Biochemist: The target is the uncharacterized protein MJ0978 from Methanocaldococcus jannaschii.

Target sequence: MGEIILNIRELNLKGEVYRVVNGYAKVKFEEFGVAENMIKYKFISPWIALNEKNYLEYKELDEDGKKELLEKILVGNILSMSKYLDYTVEEKLKAGLLEYEDFVVKYKGNKFIGFWGEFLVNFNIPNYLGIGRKVSKGFGSVIRVEE

Starting minibinder sequence: HSKKKRLPQLTLNKFDKDGNEVQINLGPIALINLDDLKEKLKDHGISDKDIDIVVEFVKSAKQMSDEQLEKLGKFLDEQAKEVRRERQ

This is the structural model for those sequences.
Amino acid sequence: MGEIILNIRELNLKGEVYRVVNGYAKVKFEEFGVAENMIKYKFISPWIALNEKNYLEYKELDEDGKKELLEKILVGNILSMSKYLDYTVEEKLKAGLLEYEDFVVKYKGNKFIGFWGEFLVNFNIPNYLGIGRKVSKGFGSVIRVEE
Amino acid sequence: HSKKKRLPQLTLNKFDKDGNEVQINLGPIALINLDDLKEKLKDHGISDKDIDIVVEFVKSAKQMSDEQLEKLGKFLDEQAKEVRRERQ
């Protein structure tokens, strides 16, 4: 236990991690889970919300239907991430898209519909955490918007 | 009523050759996929040798308790202050 801390400190003091990236590193604890109040977020990388099956459904919906579908997908994405993190969601999640737009995203020779925008949800999401598809590739990252 | 969970998140900050700071957000330590990490670091121009060092750091961090990670975070914050001061 003390050896692990000393080893990391020694690497930093000798500049190992510092020299690896020519900079520094940070570890920050951020809250994750159901919130009492609605919290505002914005996407800072394209949200890949749709899959091959609901893509066709999305295209056929009017604007109100599209918004409702995306809000359901947003809740689903949060529930899926919670399950992956072994966190039990014990309250109903409420989500609302505020400002959003869709656009075509190209990734490794394939085209996807990506989304920009802001949303509200009664859930604490750590900054830079991704939701939706291809999050390990940097898609769907969000940041909290403070009021 | 609702339970709270805290997630330790890792970021790397590097300086390019012009001295501009670039932030690389790696996300919650528990969720870092090592192969995706390597690819992301390569995309930022980090050498294979340095990538291996960061990967070993992440492996070690994945084994730390929250208490150990909080101490690590405070230590890293102090190192960050020193690095920024040296760059001024």
């Amino acid at each position: 236990m003390g050896e692990i801390i000393l080893n990391i400190r020694e690497l930093n003091l000798k500049g190992e991690v510092y020299r690896v990236v020519n900079g520094y590193a940070k570890v920050k604890f951020e809250e994750f889970g159901v919130a009492e109040n609605m919290i505002k977020y914005k996407f800072i990388s394209p949200w890949i919300a749709l899959n091959e099956k609901n893509y066709l459904e999305y295209k056929e919906l009017d604007e109100d239907g599209k918004k409702e579908l995306l809000e359901k997908i947003l809740v689903g994405n949060i529930l899926s991430m919670s399950k992956y993190l072994d966190y039990t969601v014990e309250e109903k999640l409420k989500a609302g898209l505020l400002e959003y737009e869709d656009f075509v995203v190209k990734y490794k020779g394939n085209k996807f519909i990506g989304f920009w925008g802001e949303f509200l949800v009664n859930f604490n999401i750590p900054n830079y955490l991704g939701i939706g598809r291809k999050v390990s590739k940097g898609f769907g990252s969000v940041i909290r918007v403070e009021e | 009523h609702s339970k709270k969970k805290r997630l330790p998140q890792l970021t790397l900050n590097k300086f390019d050759k012009d001295g501009n700071e670039v932030q690389i957000n790696l996300g919650p330590i528990a969720l870092i996929n090592l192969d995706d990490l390597k690819e992301k670091l390569k995309d930022h121009g980090i050498s294979d040798k340095d990538i291996d060092i960061v990967v070993e750091f992440v492996k070690s961090a994945k084994q730390m308790s929250d208490e150990q990670l909080e101490k690590l975070g405070k230590f890293l914050d102090e190192q960050a202050k020193e690095v920024r001061r040296e760059r001024q």

Structural biologist: All the structures and binding effects here are computed, not measured.

Biochemist: The first candidate puts serine in place of binder Asp36, which salt-bridges target Lys137, and glutamine in place of Glu39, which has no steady contact. Does it gain or lose affinity?

Structural biologist: Neither; predicted affinity is conserved, so the start remains our working design. Ser36 hydrogen-bonds to the backbone of target Ser136, perhaps offsetting the lost bridge.

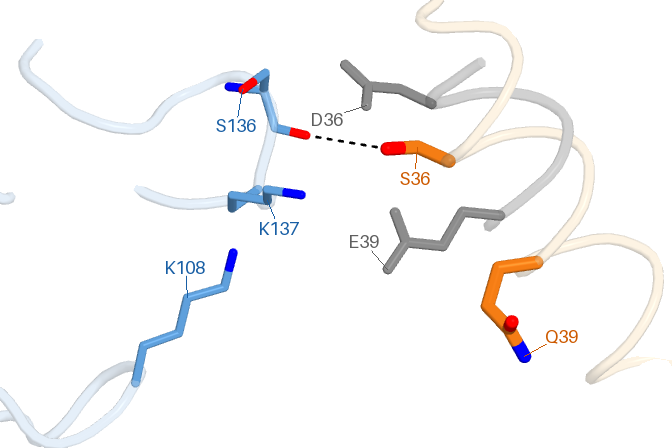
Serine replacing Asp36 and glutamine replacing Glu39, with old side chains gray, new ones orange, and target residues, including Ser136 and Lys137, blue. Only one of the repeated predictions is pictured each time, with dashes for its possible hydrogen bonds; some don't hold up in repeat predictions, and the text doesn't count them.

Biochemist: Take asparagine in place of Ser2, which touches target Val34, and glutamate in place of Leu76, which rests on target Ala25 and Lys26. Would you call that a stronger or weaker binder?

Structural biologist: Far weaker, as predicted. No reliable binding arrangement emerges. Burying a charge at position 76 could be responsible, but neither mutation is tested alone.

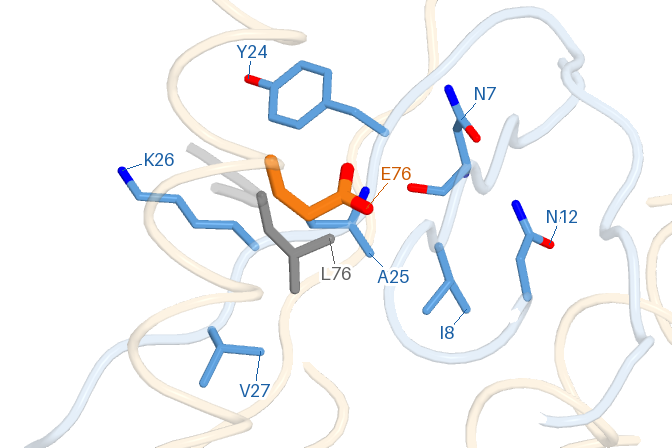
Glutamate replacing Leu76, near target Ala25 and Lys26.

Biochemist: Suppose we put histidine in place of Gln23, valine in place of Asn25 and tyrosine in place of Ile53. Gln23 grazes target Tyr128, Asn25 leans on it, and Ile53 meets target Val20. An upgrade?

Structural biologist: More of a wash, computationally. His23 grazes target Tyr24, Val25 keeps its partner, and Tyr53 adds target Glu16, without evident benefit.

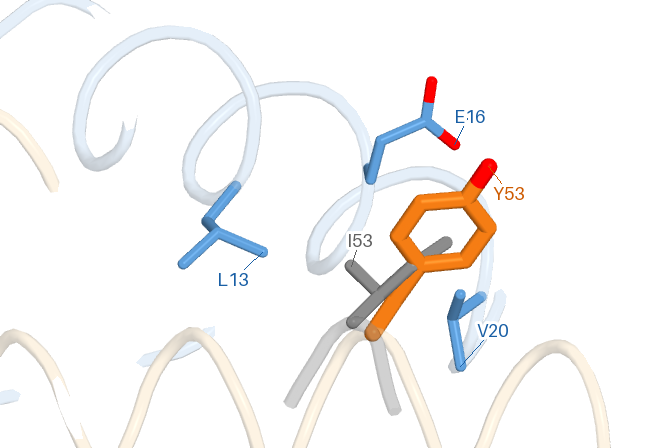
Tyrosine replacing Ile53, near target Glu16 and Val20.

Biochemist: Consider isoleucine in place of Gln68, which lacks steady contacts, and tyrosine in place of Val83, which touches target Tyr18, Gly23 and Tyr24. A weaker or stronger partner?

Structural biologist: Apparently neither, in the model. Ile68 reaches target Ile5 and Leu6, while Tyr83 hydrogen-bonds to target Tyr18, Asn22 and Gly23 but leaves Tyr24. Extra contacts need not mean improvement.

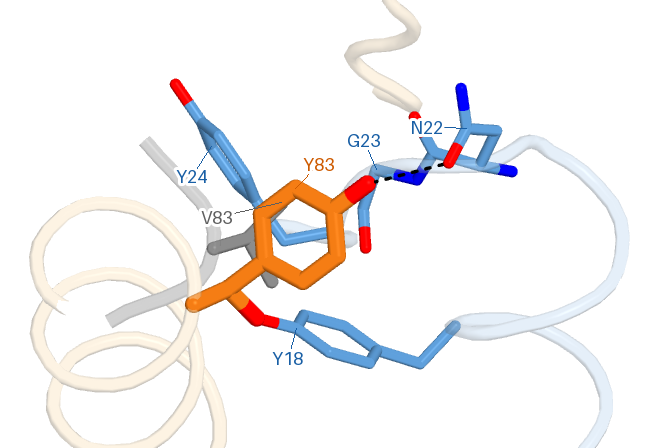
Tyrosine replacing Val83, near target Tyr18, Asn22 and Gly23.

Biochemist: Binder Phe15 covers target Gly23 and Tyr24 and pairs backbones with Asn22. With tryptophan in place of Phe15 and aspartate in place of Asn25, beside target Tyr128, is binding tightened or loosened?

Structural biologist: Slightly loosened, the prediction suggests. Both keep their neighbors, but Trp15 loses the backbone bond. Either that or the new charge might cost something.

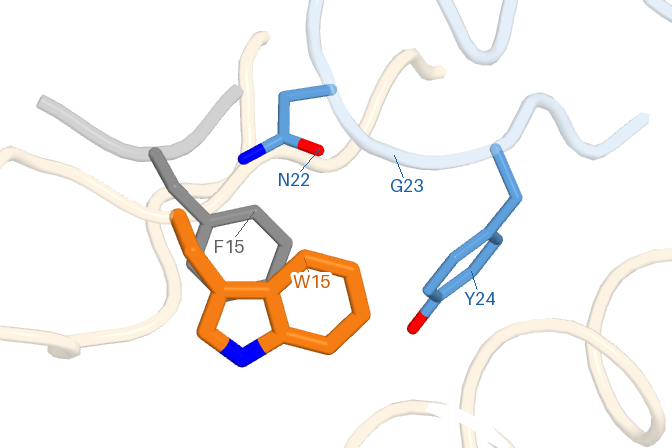
Tryptophan replacing Phe15, near target Asn22, Gly23 and Tyr24.

Biochemist: What about tyrosine in place of Thr11, backbone-paired with target Lys26, and threonine in place of Asp36, bridged to target Lys137? Stronger or weaker than the working design?

Structural biologist: Predicted to be about on par. Tyr11 keeps the pairing and lies against target Lys26 and Lys28. Thr36 bonds to target Ser136's backbone as serine does, suggesting the salt bridge is dispensable.

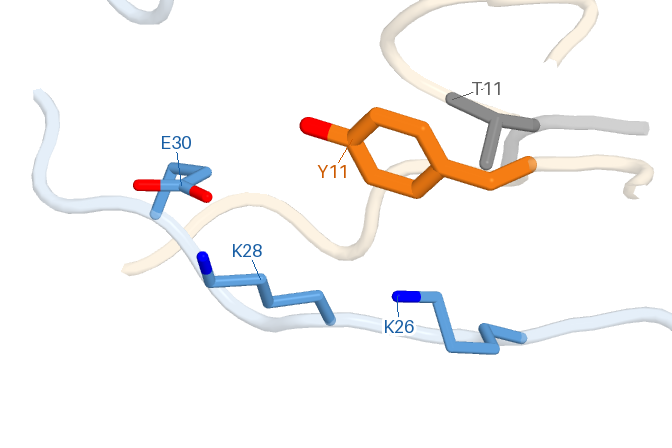
Tyrosine replacing Thr11, near target Lys26 and Lys28.

Biochemist: Now histidine in place of Lys14, which touches target Val21, and tryptophan in place of Phe15, over target Gly23 and Tyr24. Is affinity gained or lost?

Structural biologist: It gains predicted affinity and becomes the working design. His14 only brushes target Asn22 and Gly23, and Trp15 covers the same patch without the backbone bond, so the contacts don't explain the gain.

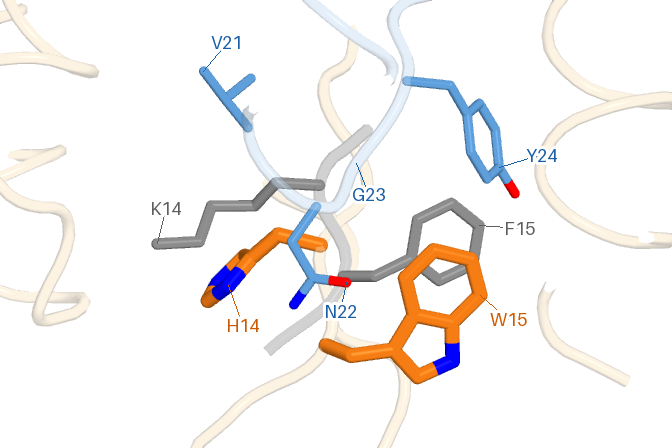
Histidine replacing Lys14 and tryptophan replacing Phe15, along target Val21 through Tyr24.

Biochemist: With phenylalanine in place of that lightly engaged His14, and glutamate in place of Gln63, which has no steady partner, would you call the binder stronger or weaker?

Structural biologist: Comparable to before, by prediction. Phe14 settles against target Val21 and Glu63 stays unengaged, so restoring that packing seems insufficient.

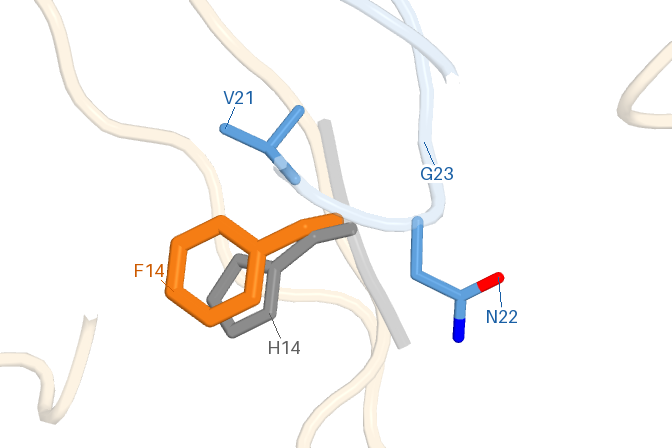
Phenylalanine replacing His14, near target Val21.

Biochemist: Suppose we put glycine in place of Lys4, now just grazing target Glu31, and phenylalanine in place of Asp36, bridged to target Lys137. Is that an upgrade?

Structural biologist: Yes, a predicted upgrade, and both carry forward. Phe36 lies against target Lys137 and Gly138, while Gly4 makes only glancing contacts. Binder Asn25 also gains a hydrogen bond to target Tyr128. The ring may suit lysine's hydrocarbon stem and glycine's exposed backbone, though Gly4 could contribute.

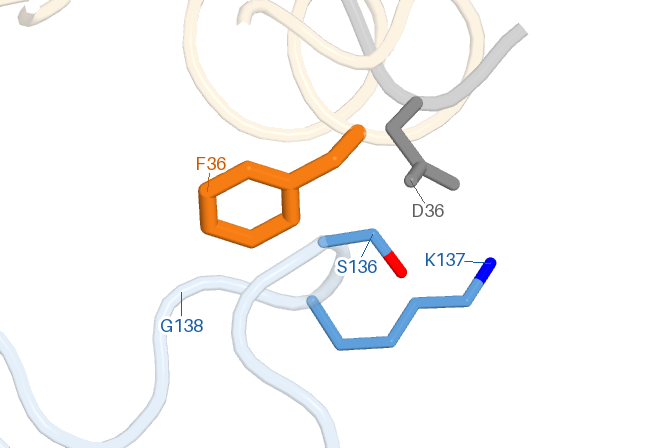
Phenylalanine replacing Asp36, near target Lys137 and Gly138.

Biochemist: Take leucine in place of Asn25, now bonded to target Tyr128, and leucine in place of Val83, against target Tyr18 and Gly23. A weaker or stronger partner?

Structural biologist: Weaker, it appears from the model. Leu25 touches target Tyr128 but cannot supply the hydrogen bond, and Leu83 keeps only target Tyr18. Either loss could matter.

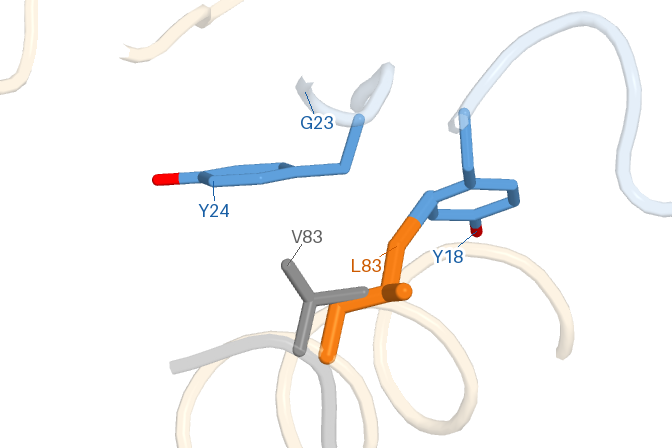
Leucine replacing Val83, near target Tyr18 and Gly23.

Biochemist: Pair leucine in place of Asn25, target Tyr128's partner, with alanine in place of Phe36, which covers target Lys137 and Gly138. Tightened or loosened?

Structural biologist: Loosened, going by the prediction. Leu25 again lacks the hydrogen bond, and Ala36 makes no lasting contact, probably being too short.

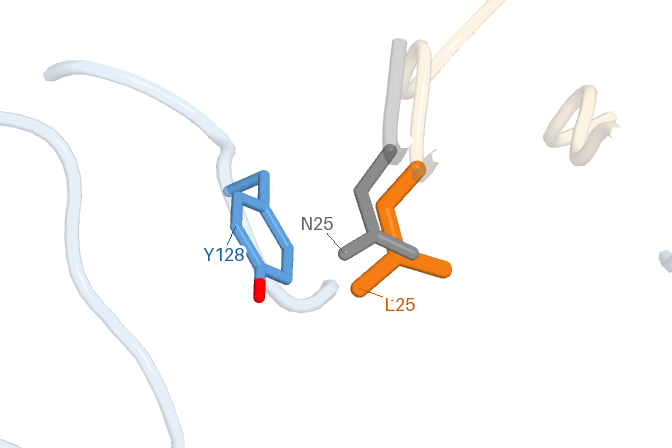
Leucine replacing Asn25, beside target Tyr128.

Biochemist: Consider lysine in place of Gly4, which skims target Glu31, with aspartate in place of both Asn25, on target Tyr128, and Phe36, on target Lys137 and Gly138. Stronger or weaker than the working design?

Structural biologist: Far weaker in the model, and the binder shifts. Yet Lys4 salt-bridges target Glu31, and both aspartates hydrogen-bond to their predecessors' partners. This undoes the previous improvement and adds a charge at position 25; the cost of stripping water from charged groups may outweigh those bonds.

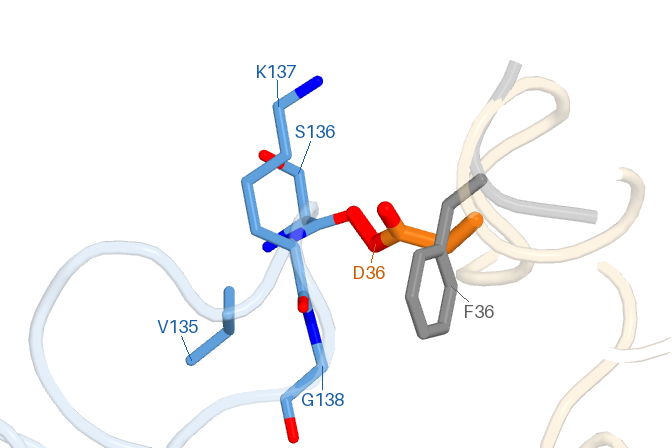
Aspartate replacing Phe36, near target Ser136, Lys137 and Gly138.

Biochemist: Now phenylalanine in place of Pro28, which touches target Leu129, and leucine in place of Val83, on target Tyr18 and Gly23. Does it gain or lose affinity?

Structural biologist: Neither; computed affinity holds, although the binder shifts. Phe28 adds target Glu30 and Pro126, and Leu83 meets target Tyr18 and Tyr24. Tolerance of Leu83 here hints that Leu25 is the liability in their earlier pairing.

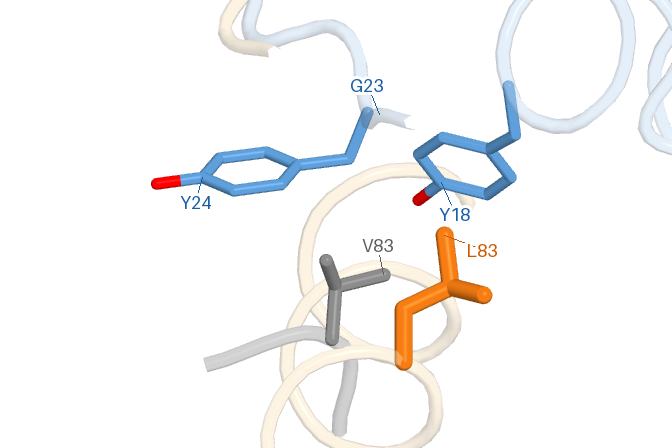
Leucine replacing Val83, near target Tyr18 and Tyr24.

Biochemist: Take asparagine in place of both Ser60, which grazes target Leu13, and Asp66, on target Phe29, plus glutamate in place of the unengaged Gln68. Would you call that stronger or weaker?

Structural biologist: Slightly stronger, by prediction, and all three are kept. Asn66 still meets target Phe29 and the others have no steady contacts, leaving the small gain unexplained.

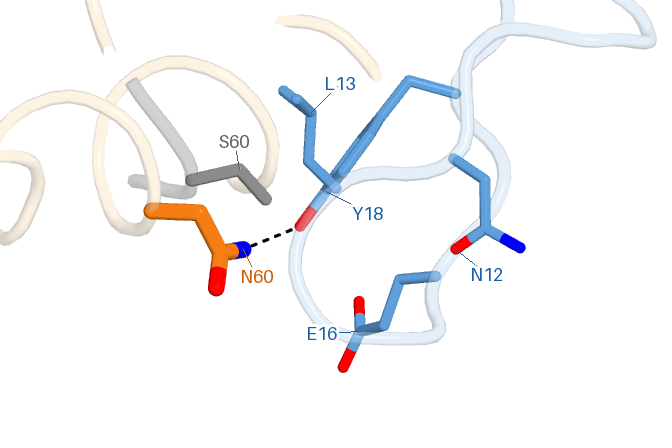
Asparagine replacing Ser60, with target Leu13 and Glu16.

Biochemist: Suppose we put valine in place of Ala30 and leucine in place of Ala61. Neither alanine steadily touches the target. An upgrade?

Structural biologist: Yes, a modelled upgrade, and both join the working design. Val30 brushes target Leu85, Leu61 stays unengaged, and binder Phe57 gains target Ala25. Larger hydrophobic side chains might brace the binder's fold, but direct contacts explain little.

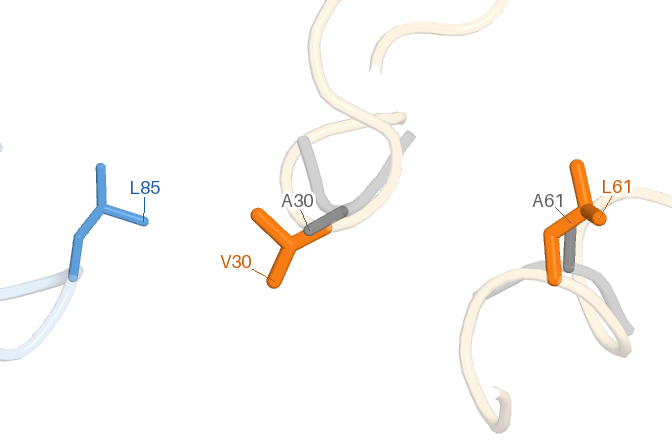
Valine replacing Ala30 and leucine replacing Ala61, with target Leu85.

Biochemist: With tyrosine in place of Leu31, nestled among target Met81, Tyr84 and Leu129, and valine in place of Leu76, on target Ala25 and Lys26, is binding tightened or loosened?

Structural biologist: Greatly loosened in the prediction, with the binder displaced. Tyr31 loses target Met81, and Val76 loses target Lys26. Tyrosine may be too bulky or polar for that hydrophobic patch, or valine too short for its own.

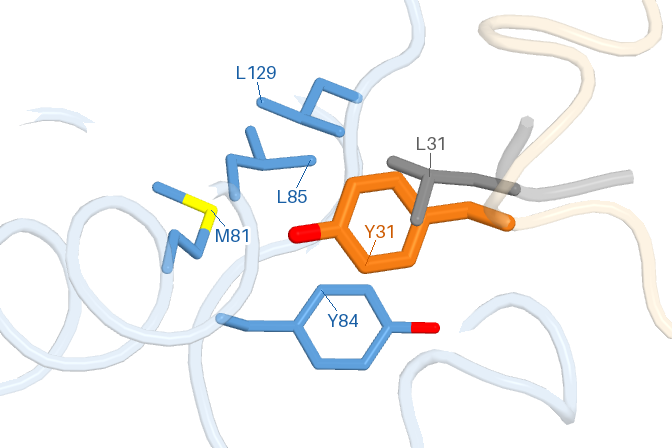
Tyrosine replacing Leu31, near target Met81, Tyr84 and Leu129.

Biochemist: Consider aspartate in place of Asn33, on target Ser136, valine in place of the unengaged Leu72, and glycine in place of Ala80, on target Tyr24. Stronger or weaker than the working design?

Structural biologist: About on par, as computed, so none is kept. Asp33 adds a salt bridge to target Lys137 and Val72 reaches target Ile8, while Gly80 nearly loses target Tyr24. These effects may cancel.

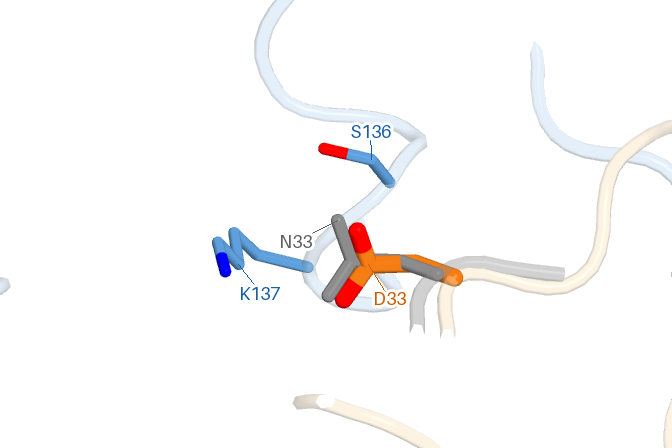
Aspartate replacing Asn33, near target Ser136 and Lys137.

Biochemist: Which design is best overall?

Structural biologist: The one carrying Gly4, His14, Trp15, Val30, Phe36, Asn60, Leu61, Asn66 and Glu68, predicted to bind far better than the start.

Final sequence: HSKGKRLPQLTLNHWDKDGNEVQINLGPIVLINLDFLKEKLKDHGISDKDIDIVVEFVKNLKQMSNEELEKLGKFLDEQAKEVRRERQ

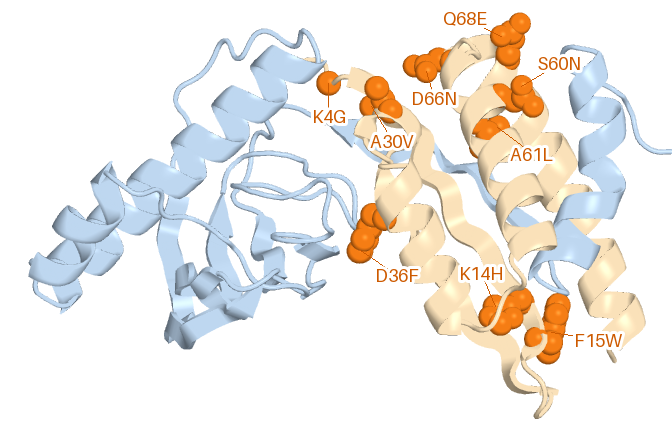
The final complex, target pale blue and binder pale orange, with side chains that differ from the start as orange spheres.

Biochemist: What does this target want from a binder?

Structural biologist: The predictions favor a binder strand, residues 5 to 15, pairing backbones with the target from Phe32 back to Asn22. Hydrophobic packing surrounds it: binder Leu31 against target Met81, Tyr84 and Leu129; binder Ile53 and Phe57 against target Val20 and Val17; and binder Leu76 against target Ala25 and Lys26.

They also favor an aromatic ring at binder position 36, a neutral hydrogen-bonding side chain at 25, histidine and tryptophan together at 14 and 15, and larger hydrophobic residues at 30 and 61. They disfavor leucine or aspartate at 25, giving up the ring at 36, and disturbing the leucines at 31 and 76, while extra salt bridges bring no evident reward. Because the mutations come in groups, each single-position preference remains an inference.